The target was a metalloprotease.

Target sequence: MRIQVSRTGGFAGIARDGEVETSGRADASEWEALAEAAVGASPGGRPAGVPDGFRYRITVGDRTVDCADPRLTEAQRTLISRVLKEGA

Starting minibinder sequence: SSKEFIIGVIADIIQFFYKKGHSEKEIQKAVKRTADYLRKYGMMTDKMLTDEELKEIKLETLKKQ

Predicted complex (target, then binder):
């Protein structure tokens, strides 16, 4: 399962992205459960965001969710953090 | 966790400004602006990350460069 995260915005306009392939990982099921939780909570549409805030795009397989600070679920925050820290 | 998420954001800001050649003074201003925004919108509390912990994150992030 391919998991991609992009972060844009903030006051400095910093673009950052990350990607994790779960196939062949010992922790694959943990990653996949987290990814499903992160995309399953999306209300659809474009989040409003806030001044100086970040915007995020999460792609899990063929599904894509857009979300923005400060209205991130715990699953979204956790997935974003892990993908950007551990992904290439 | 929310704390890990916030630390990651702050470290990415520090690293970005450092790689662009910004001074320590400019990096400190960027960190403060980031922390102010996080506190303003309820994403971070002073209990979660104190000003001293923010300084430690800066030092550790720059040490790894």
């Amino acid at each position: 399962m391919r998991i991609q995260v992009s972060r844009t915005g903030g006051f400095a306009g910093i673009a950052r992205d990350g990607e994790v392939e779960t196939s062949g990982r010992a922790d694959a099921s943990e990653w996949e459960a987290l990814a499903e939780a992160a995309v399953g909570a999306s209300p659809g549409g474009r989040p409003a965001g806030v001044p100086d805030g970040f915007r995020y795009r999460i792609t899990v397989g063929d599904r894509t969710v857009d979300c923005a600070d400060p209205r991130l679920t715990e699953a979204q925050r956790t997935l974003i953090s892990r993908v950007l820290k551990e992904g290439a | 966790s929310s704390k890990e998420f916030i630390i990651g954001v702050i470290a990415d800001i520090i690293q970005f400004f450092y790689k662009k050649g910004h001074s320590e003074k400019e990096i400190q201003k960027a960190v403060k602006r980031t922390a102010d925004y996080l506190r303003k919108y309820g994403m971070m509390t002073d209990k979660m990350l104190t000003d001293e912990e923010l300084k430690e994150i800066k030092l550790e992030t720059l040490k790894k460069q």

All structures and effects on binding described here are computed predictions, plausible but not measured.

The first candidate carried Phe5Val and Tyr37Gln and scored far below the starting design, which remained the template. Binder Phe5, in helix 1, had nestled among target Tyr56, Leu72, Arg77, Ile80 and Ser81. Binder Tyr37, in helix 2, had rested on target Asp52 and Gly53 and hydrogen-bonded to Asp69. The candidate had no reliable binding mode, perhaps because losing both rings removed too much packing surface.

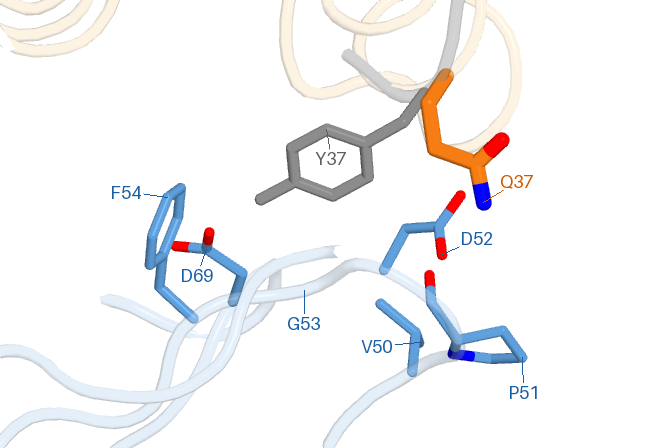
Tyr37Gln overlaid on the template pose, with the old side chain gray, the new one orange, and target residues including Asp52, Gly53 and Asp69 blue. The close-ups each come from a single predicted structure, whose polar contacts are dashed; the text counts only contacts that most of the models share.

Ser2Gln with Arg33Ser was predicted to diminish binding greatly and was dropped. In the template, binder Ser2 hydrogen-bonded to target Arg77, while binder Arg33 lay against target Phe11 and formed a salt bridge with Asp52. A short, neutral serine could not replace that charge pair, although the uncertain pose left each substitution's share unresolved.

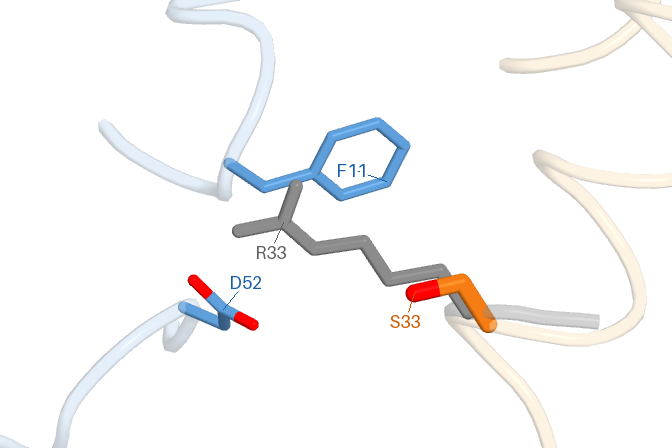
Arg33Ser overlaid on the template pose, with target Phe11 and Asp52.

The candidate combining Phe5Tyr and Tyr41Leu was far inferior by the score and could not be placed with confidence. Tyrosine added a hydroxyl at binder position 5, where largely nonpolar packing may have left it no room or partner. Leucine replaced the helix 2 ring that had covered target Val50 and Pro70. Either change could have been responsible.

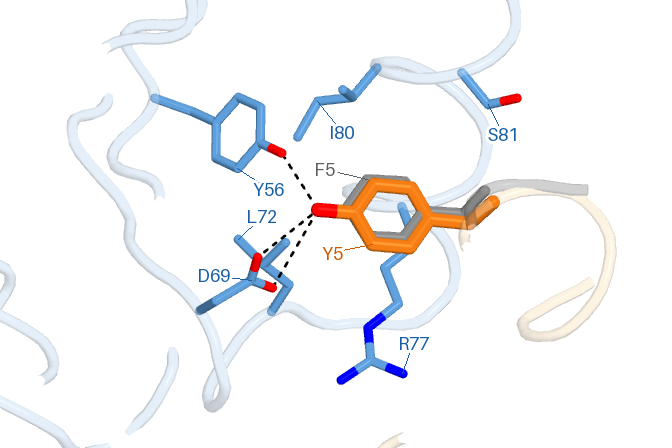
Phe5Tyr among target Tyr56, Leu72, Arg77, Ile80 and Ser81.

Phe5Val together with Ile13Val was predicted to destabilize the complex severely. Both shortened nonpolar side chains on binder helix 1, where Phe5 had filled the pocket around target Leu72 and Ile80, and binder Ile13 had met target Ile14. Valine plausibly reached these surfaces less well, but no dependable pose was available to confirm it.

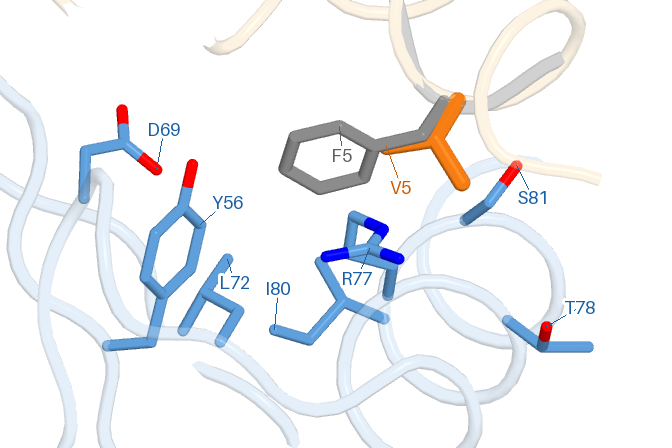
Phe5Val overlaid on the template pose, with target Tyr56, Leu72, Arg77 and Ile80.

Ser2Asn and Tyr37Phe together scored far below the template, with no well-defined placement on the target. Asparagine altered the reach of the binder side chain that had hydrogen-bonded to target Arg77, and phenylalanine lacked the hydroxyl that had bonded to target Asp69. This candidate could not distinguish the two effects.

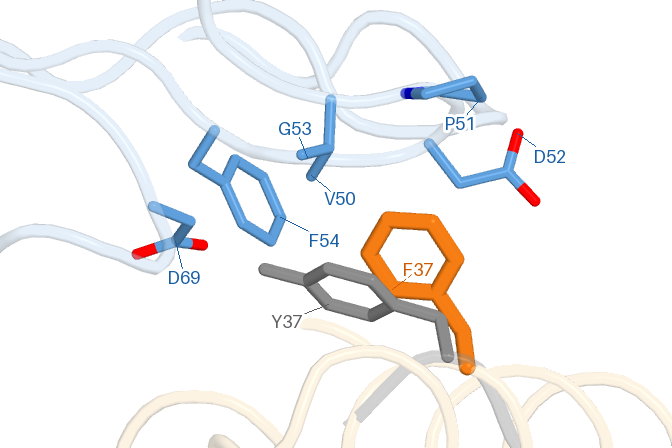
Tyr37Phe overlaid on the template pose, with target Val50, Asp52, Gly53 and Asp69.

Val9Ile with Phe16His was predicted to boost binding, and this candidate became the template. Both helix 1 positions kept their partners, with Ile9 against target Phe54 and binder His16 against target Ile14. A backbone hydrogen bond also appeared between binder Ser1 and target Thr78. That bond, the larger side chain at position 9 or the more polar ring at position 16 may have helped, but none was tested alone.

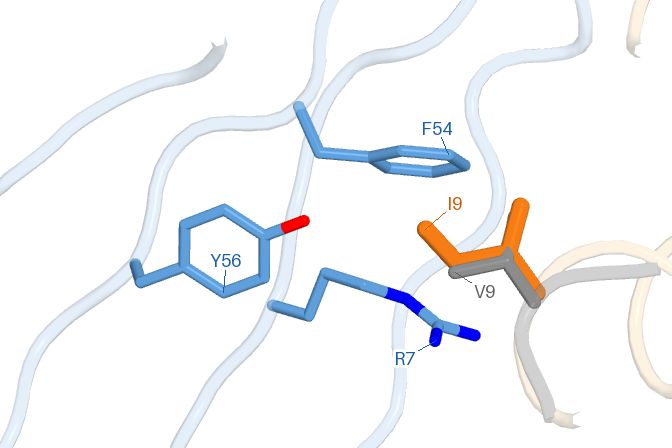
Val9Ile beside target Arg7, Phe54 and Tyr56.

Ile9Thr and Gln15Lys gave a candidate that was superior by the score and replaced the template. Binder Thr9, branched like isoleucine but smaller and more polar, still touched target Phe54, while position 15 made no steady target contact before or after. Binder Ile13 exchanged a contact with target Phe11 for one with Phe54, possibly using space freed by threonine. The bond from binder Ser1 to target Thr78 disappeared, suggesting that it was dispensable.

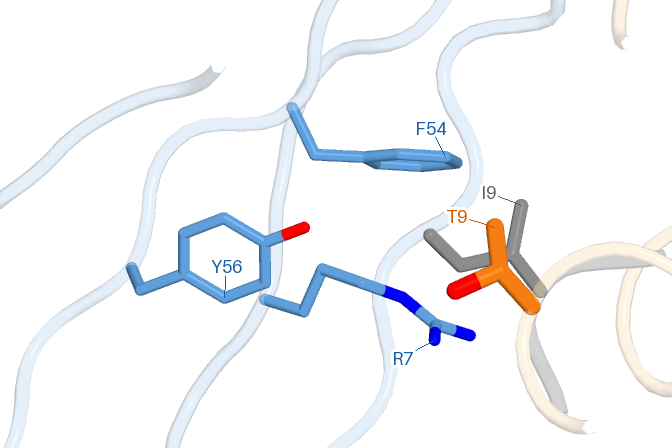
Ile9Thr beside target Arg7, Phe54 and Tyr56.

Asp12Trp with Ala30Val scored far below this template and was set aside. Binder Asp12 had lain against target Arg7 and Arg16, forming salt bridges with both, and binder Ala30 had sat against target Phe11. Tryptophan removed the complementary charge and added bulk, while valine may have crowded the target ring. The resulting pose was too uncertain to test either explanation.

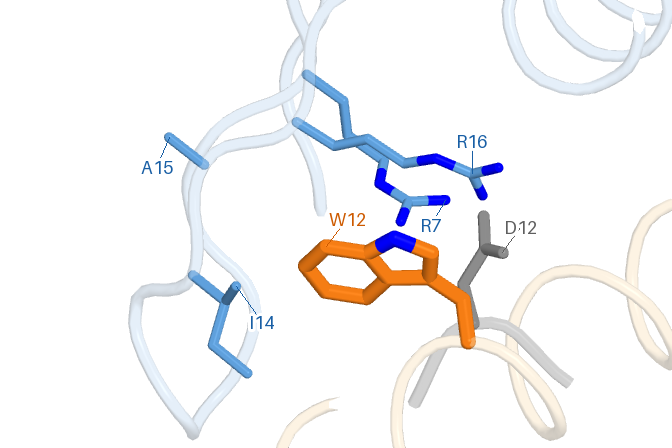
Asp12Trp near target Arg7, Ile14 and Arg16.

Glu4Ala paired with Phe5Val was predicted to diminish binding sharply and yielded no reliable pose. Binder Glu4 had only grazed target Ser81, whereas binder Phe5 was extensively packed. Valine at position 5 had now fared badly alongside three different substitutions, which pointed to loss of the ring as the likely common cause.

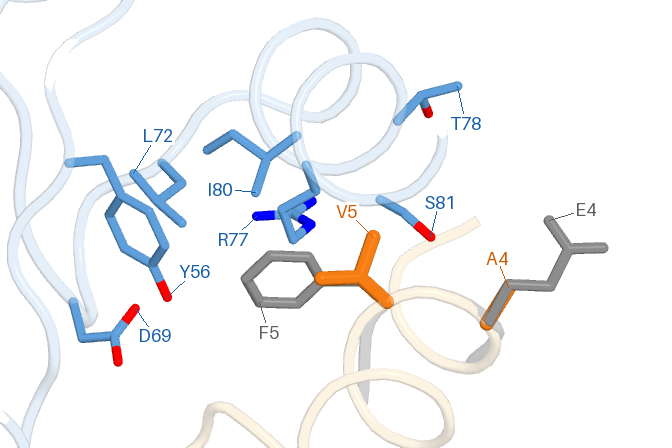
Phe5Val and Glu4Ala overlaid on the template pose, with target Tyr56, Leu72, Ile80 and Ser81.

The candidate bearing His16Asp and Arg33Val was inferior by the score and was not retained. Binder Asp16 still contacted target Ile14, and binder Val33 still met target Phe11, but the salt bridge to target Asp52 was gone. Binder Asp12, Ala30 and Tyr37 also lost their packing against target Arg16, Phe11 and Asp52, respectively. A new contact between binder Phe17 and target Ile14, and a hydrogen bond from binder Tyr37 to the backbone of target Phe54, apparently did not compensate.

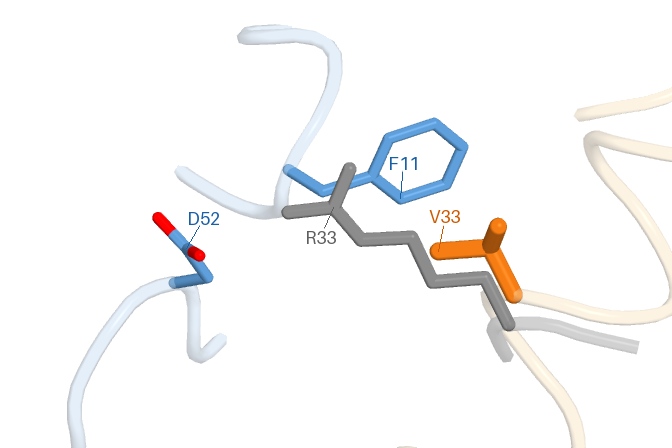
Arg33Val beside target Phe11 and Asp52.

Glu4Asp with Phe5Leu was predicted to destabilize the complex greatly. Binder position 4 stayed in marginal contact with target Ser81. Binder Leu5 still met target Arg77, Ile80 and Ser81 but no longer reached Tyr56 or Leu72, suggesting that nonpolar character alone could not fill the pocket. Binder Thr9 gained a hydrogen bond to target Arg7, but binder Ser2 lost its bond to target Arg77, and binder Ile13 parted from target Phe54.

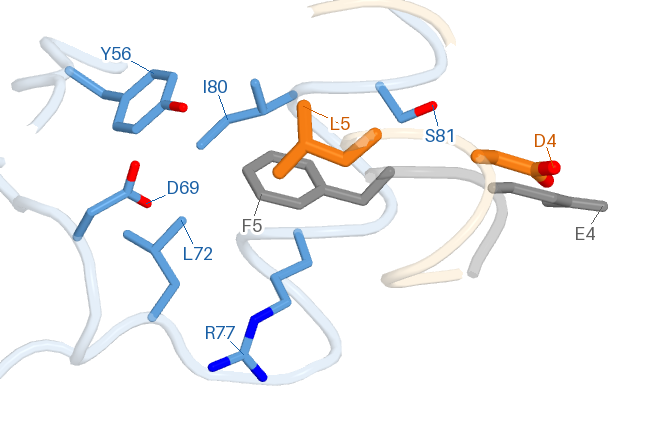
Phe5Leu and Glu4Asp, with target Tyr56, Leu72, Arg77, Ile80 and Ser81.

Ser1Asn combined with Tyr41Asn scored far below the template and left the binding mode unresolved. Binder Ser1 had merely brushed target Glu74 and Thr78, whereas binder Tyr41 had lain across target Val50 and Pro70. A small polar amide would cover that nonpolar patch poorly, making Tyr41Asn the likelier, though unproven, cause.

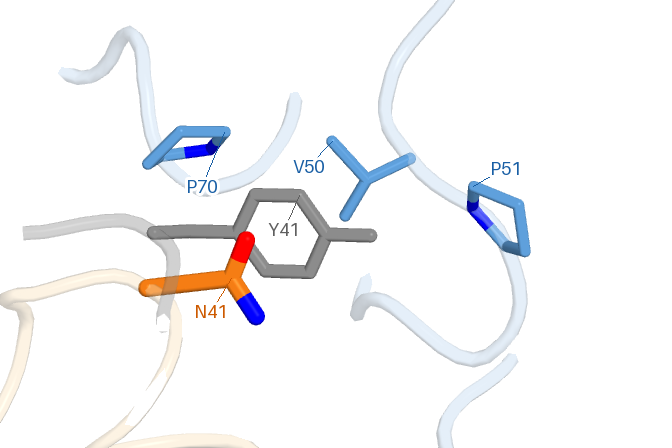
Tyr41Asn near target Val50, Pro51 and Pro70.

Phe5Ile with Asp12Glu was far inferior by the score, and its placement was unreliable. Isoleucine lacked the flat ring that had reached target Tyr56 and Leu72. Glutamate kept the negative charge, but its extra length may have misaligned it with target Arg7 and Arg16. Given the accompanying change at binder position 5, tolerance of glutamate remained unknown.

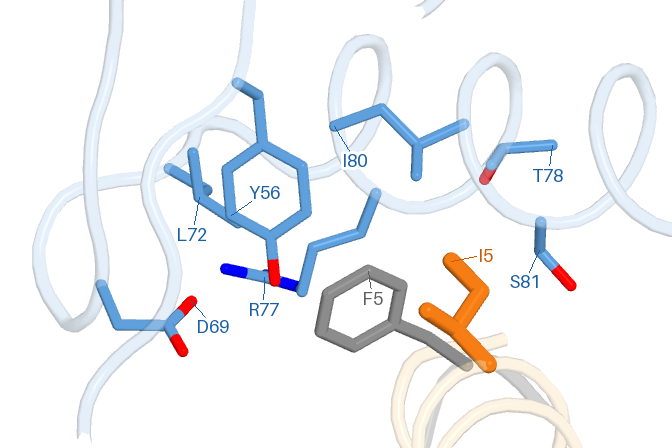
Phe5Ile overlaid on the template pose, with target Tyr56, Leu72, Arg77 and Ile80.

Tyr37Phe with Glu53Asp scored above the template, and both substitutions were carried forward. Binder Phe37 gave up the hydrogen bond to target Asp69 but packed against that residue and Val50, while staying on Asp52 and Gly53. Binder position 53, in helix 3, had no persistent target contact in either form. Broader ring packing was therefore a plausible, though not isolated, source of the gain. The result also cast suspicion on Ser2Asn in the earlier pairing with Tyr37Phe, although the templates differed.

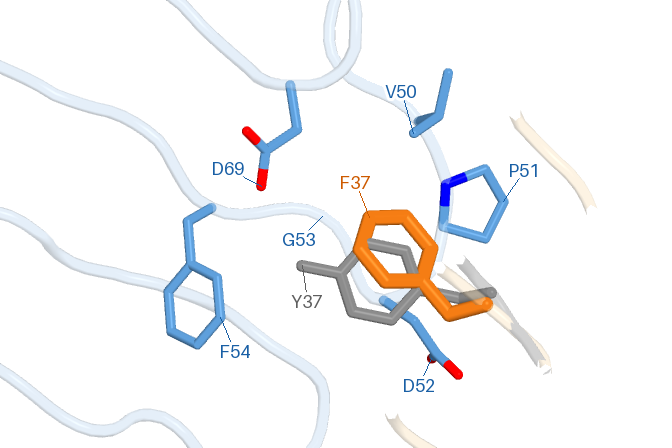
Tyr37Phe among target Val50, Asp52, Gly53 and Asp69.

Asp12Trp and Phe37Ser together were predicted to diminish binding greatly, so the template stood. Tryptophan removed the carboxylate that had paired with target Arg7 and Arg16, and serine removed the ring that had spanned target Val50, Asp52, Gly53 and Asp69. No trustworthy pose emerged, consistent with disruption of contacts on both interface helices.

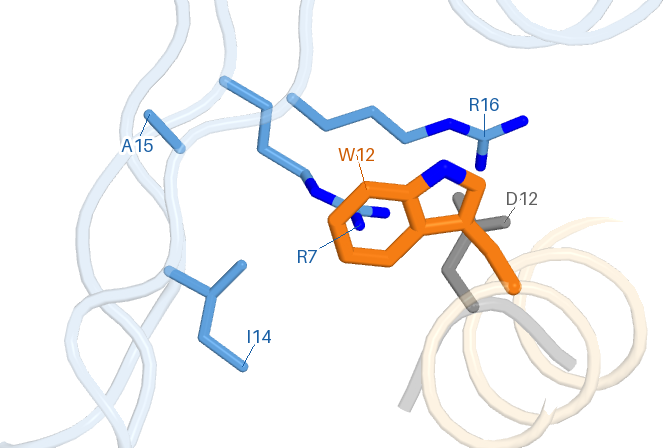
Asp12Trp with target Arg7, Ile14, Ala15 and Arg16.

Glu4Arg with Phe5Arg scored far below the template and had no settled binding mode. Binder Glu4 had been peripheral, next to target Ser81, but arginine at binder position 5 would bring a charge into the pocket lined by target Tyr56, Leu72 and Ile80. Both new arginines might also have been repelled by target Arg77.

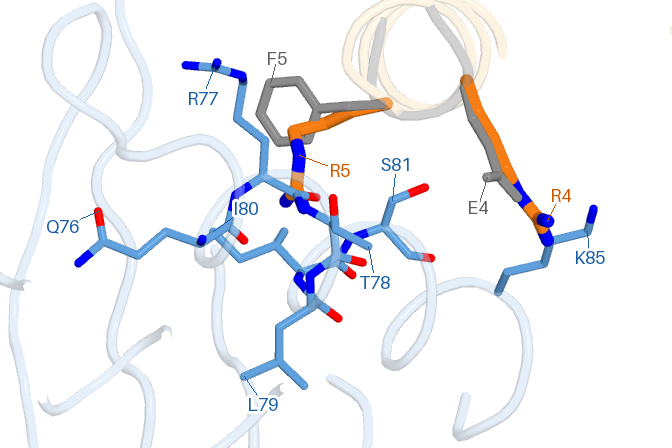
Phe5Arg and Glu4Arg overlaid on the template pose, with target Arg77, Ile80, Ser81 and Lys85.

The best design was thus the template obtained with Tyr37Phe and Glu53Asp. It scored far above the starting design, had a confidently predicted interface, and differed from the start by Val9Thr, Gln15Lys, Phe16His, Tyr37Phe and Glu53Asp.

Final minibinder sequence: SSKEFIIGTIADIIKHFYKKGHSEKEIQKAVKRTADFLRKYGMMTDKMLTDEDLKEIKLETLKKQ

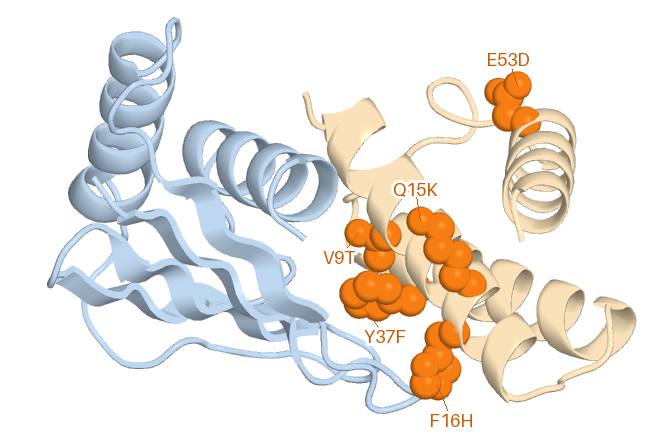
The whole final complex, with the target pale blue, the binder pale orange and the side chains that differ from the start as orange spheres.

On binder helix 1, the predictions favored phenylalanine at position 5 for the pocket formed by target Tyr56, Leu72, Arg77, Ile80 and Ser81, aspartate at position 12 for target Arg7 and Arg16, and serine at position 2 for a hydrogen bond to target Arg77. The binder's branched Thr9 and Ile13 and the rings of His16 and Phe17 together covered the nonpolar surface of target Phe54, Ile14, Phe11 and Ala12.

On helix 2, they favored a small Ala30 against target Phe11, a long, positive Arg33 reaching target Phe11 and Asp52, and aromatic rings at positions 37 and 41 over the target loops around Val50 and Pro70, with binder Met43 alongside in the following loop. Position 37 did not need a hydroxyl in the best design.

The changes to avoid, according to the predictions, were aliphatic, hydroxylated or charged replacements for binder Phe5, longer amides at position 2, loss of the charge at position 12 or 33, and loss of the ring at position 37 or 41. Because every candidate carried two substitutions, these preferences are inferences, best supported at position 5.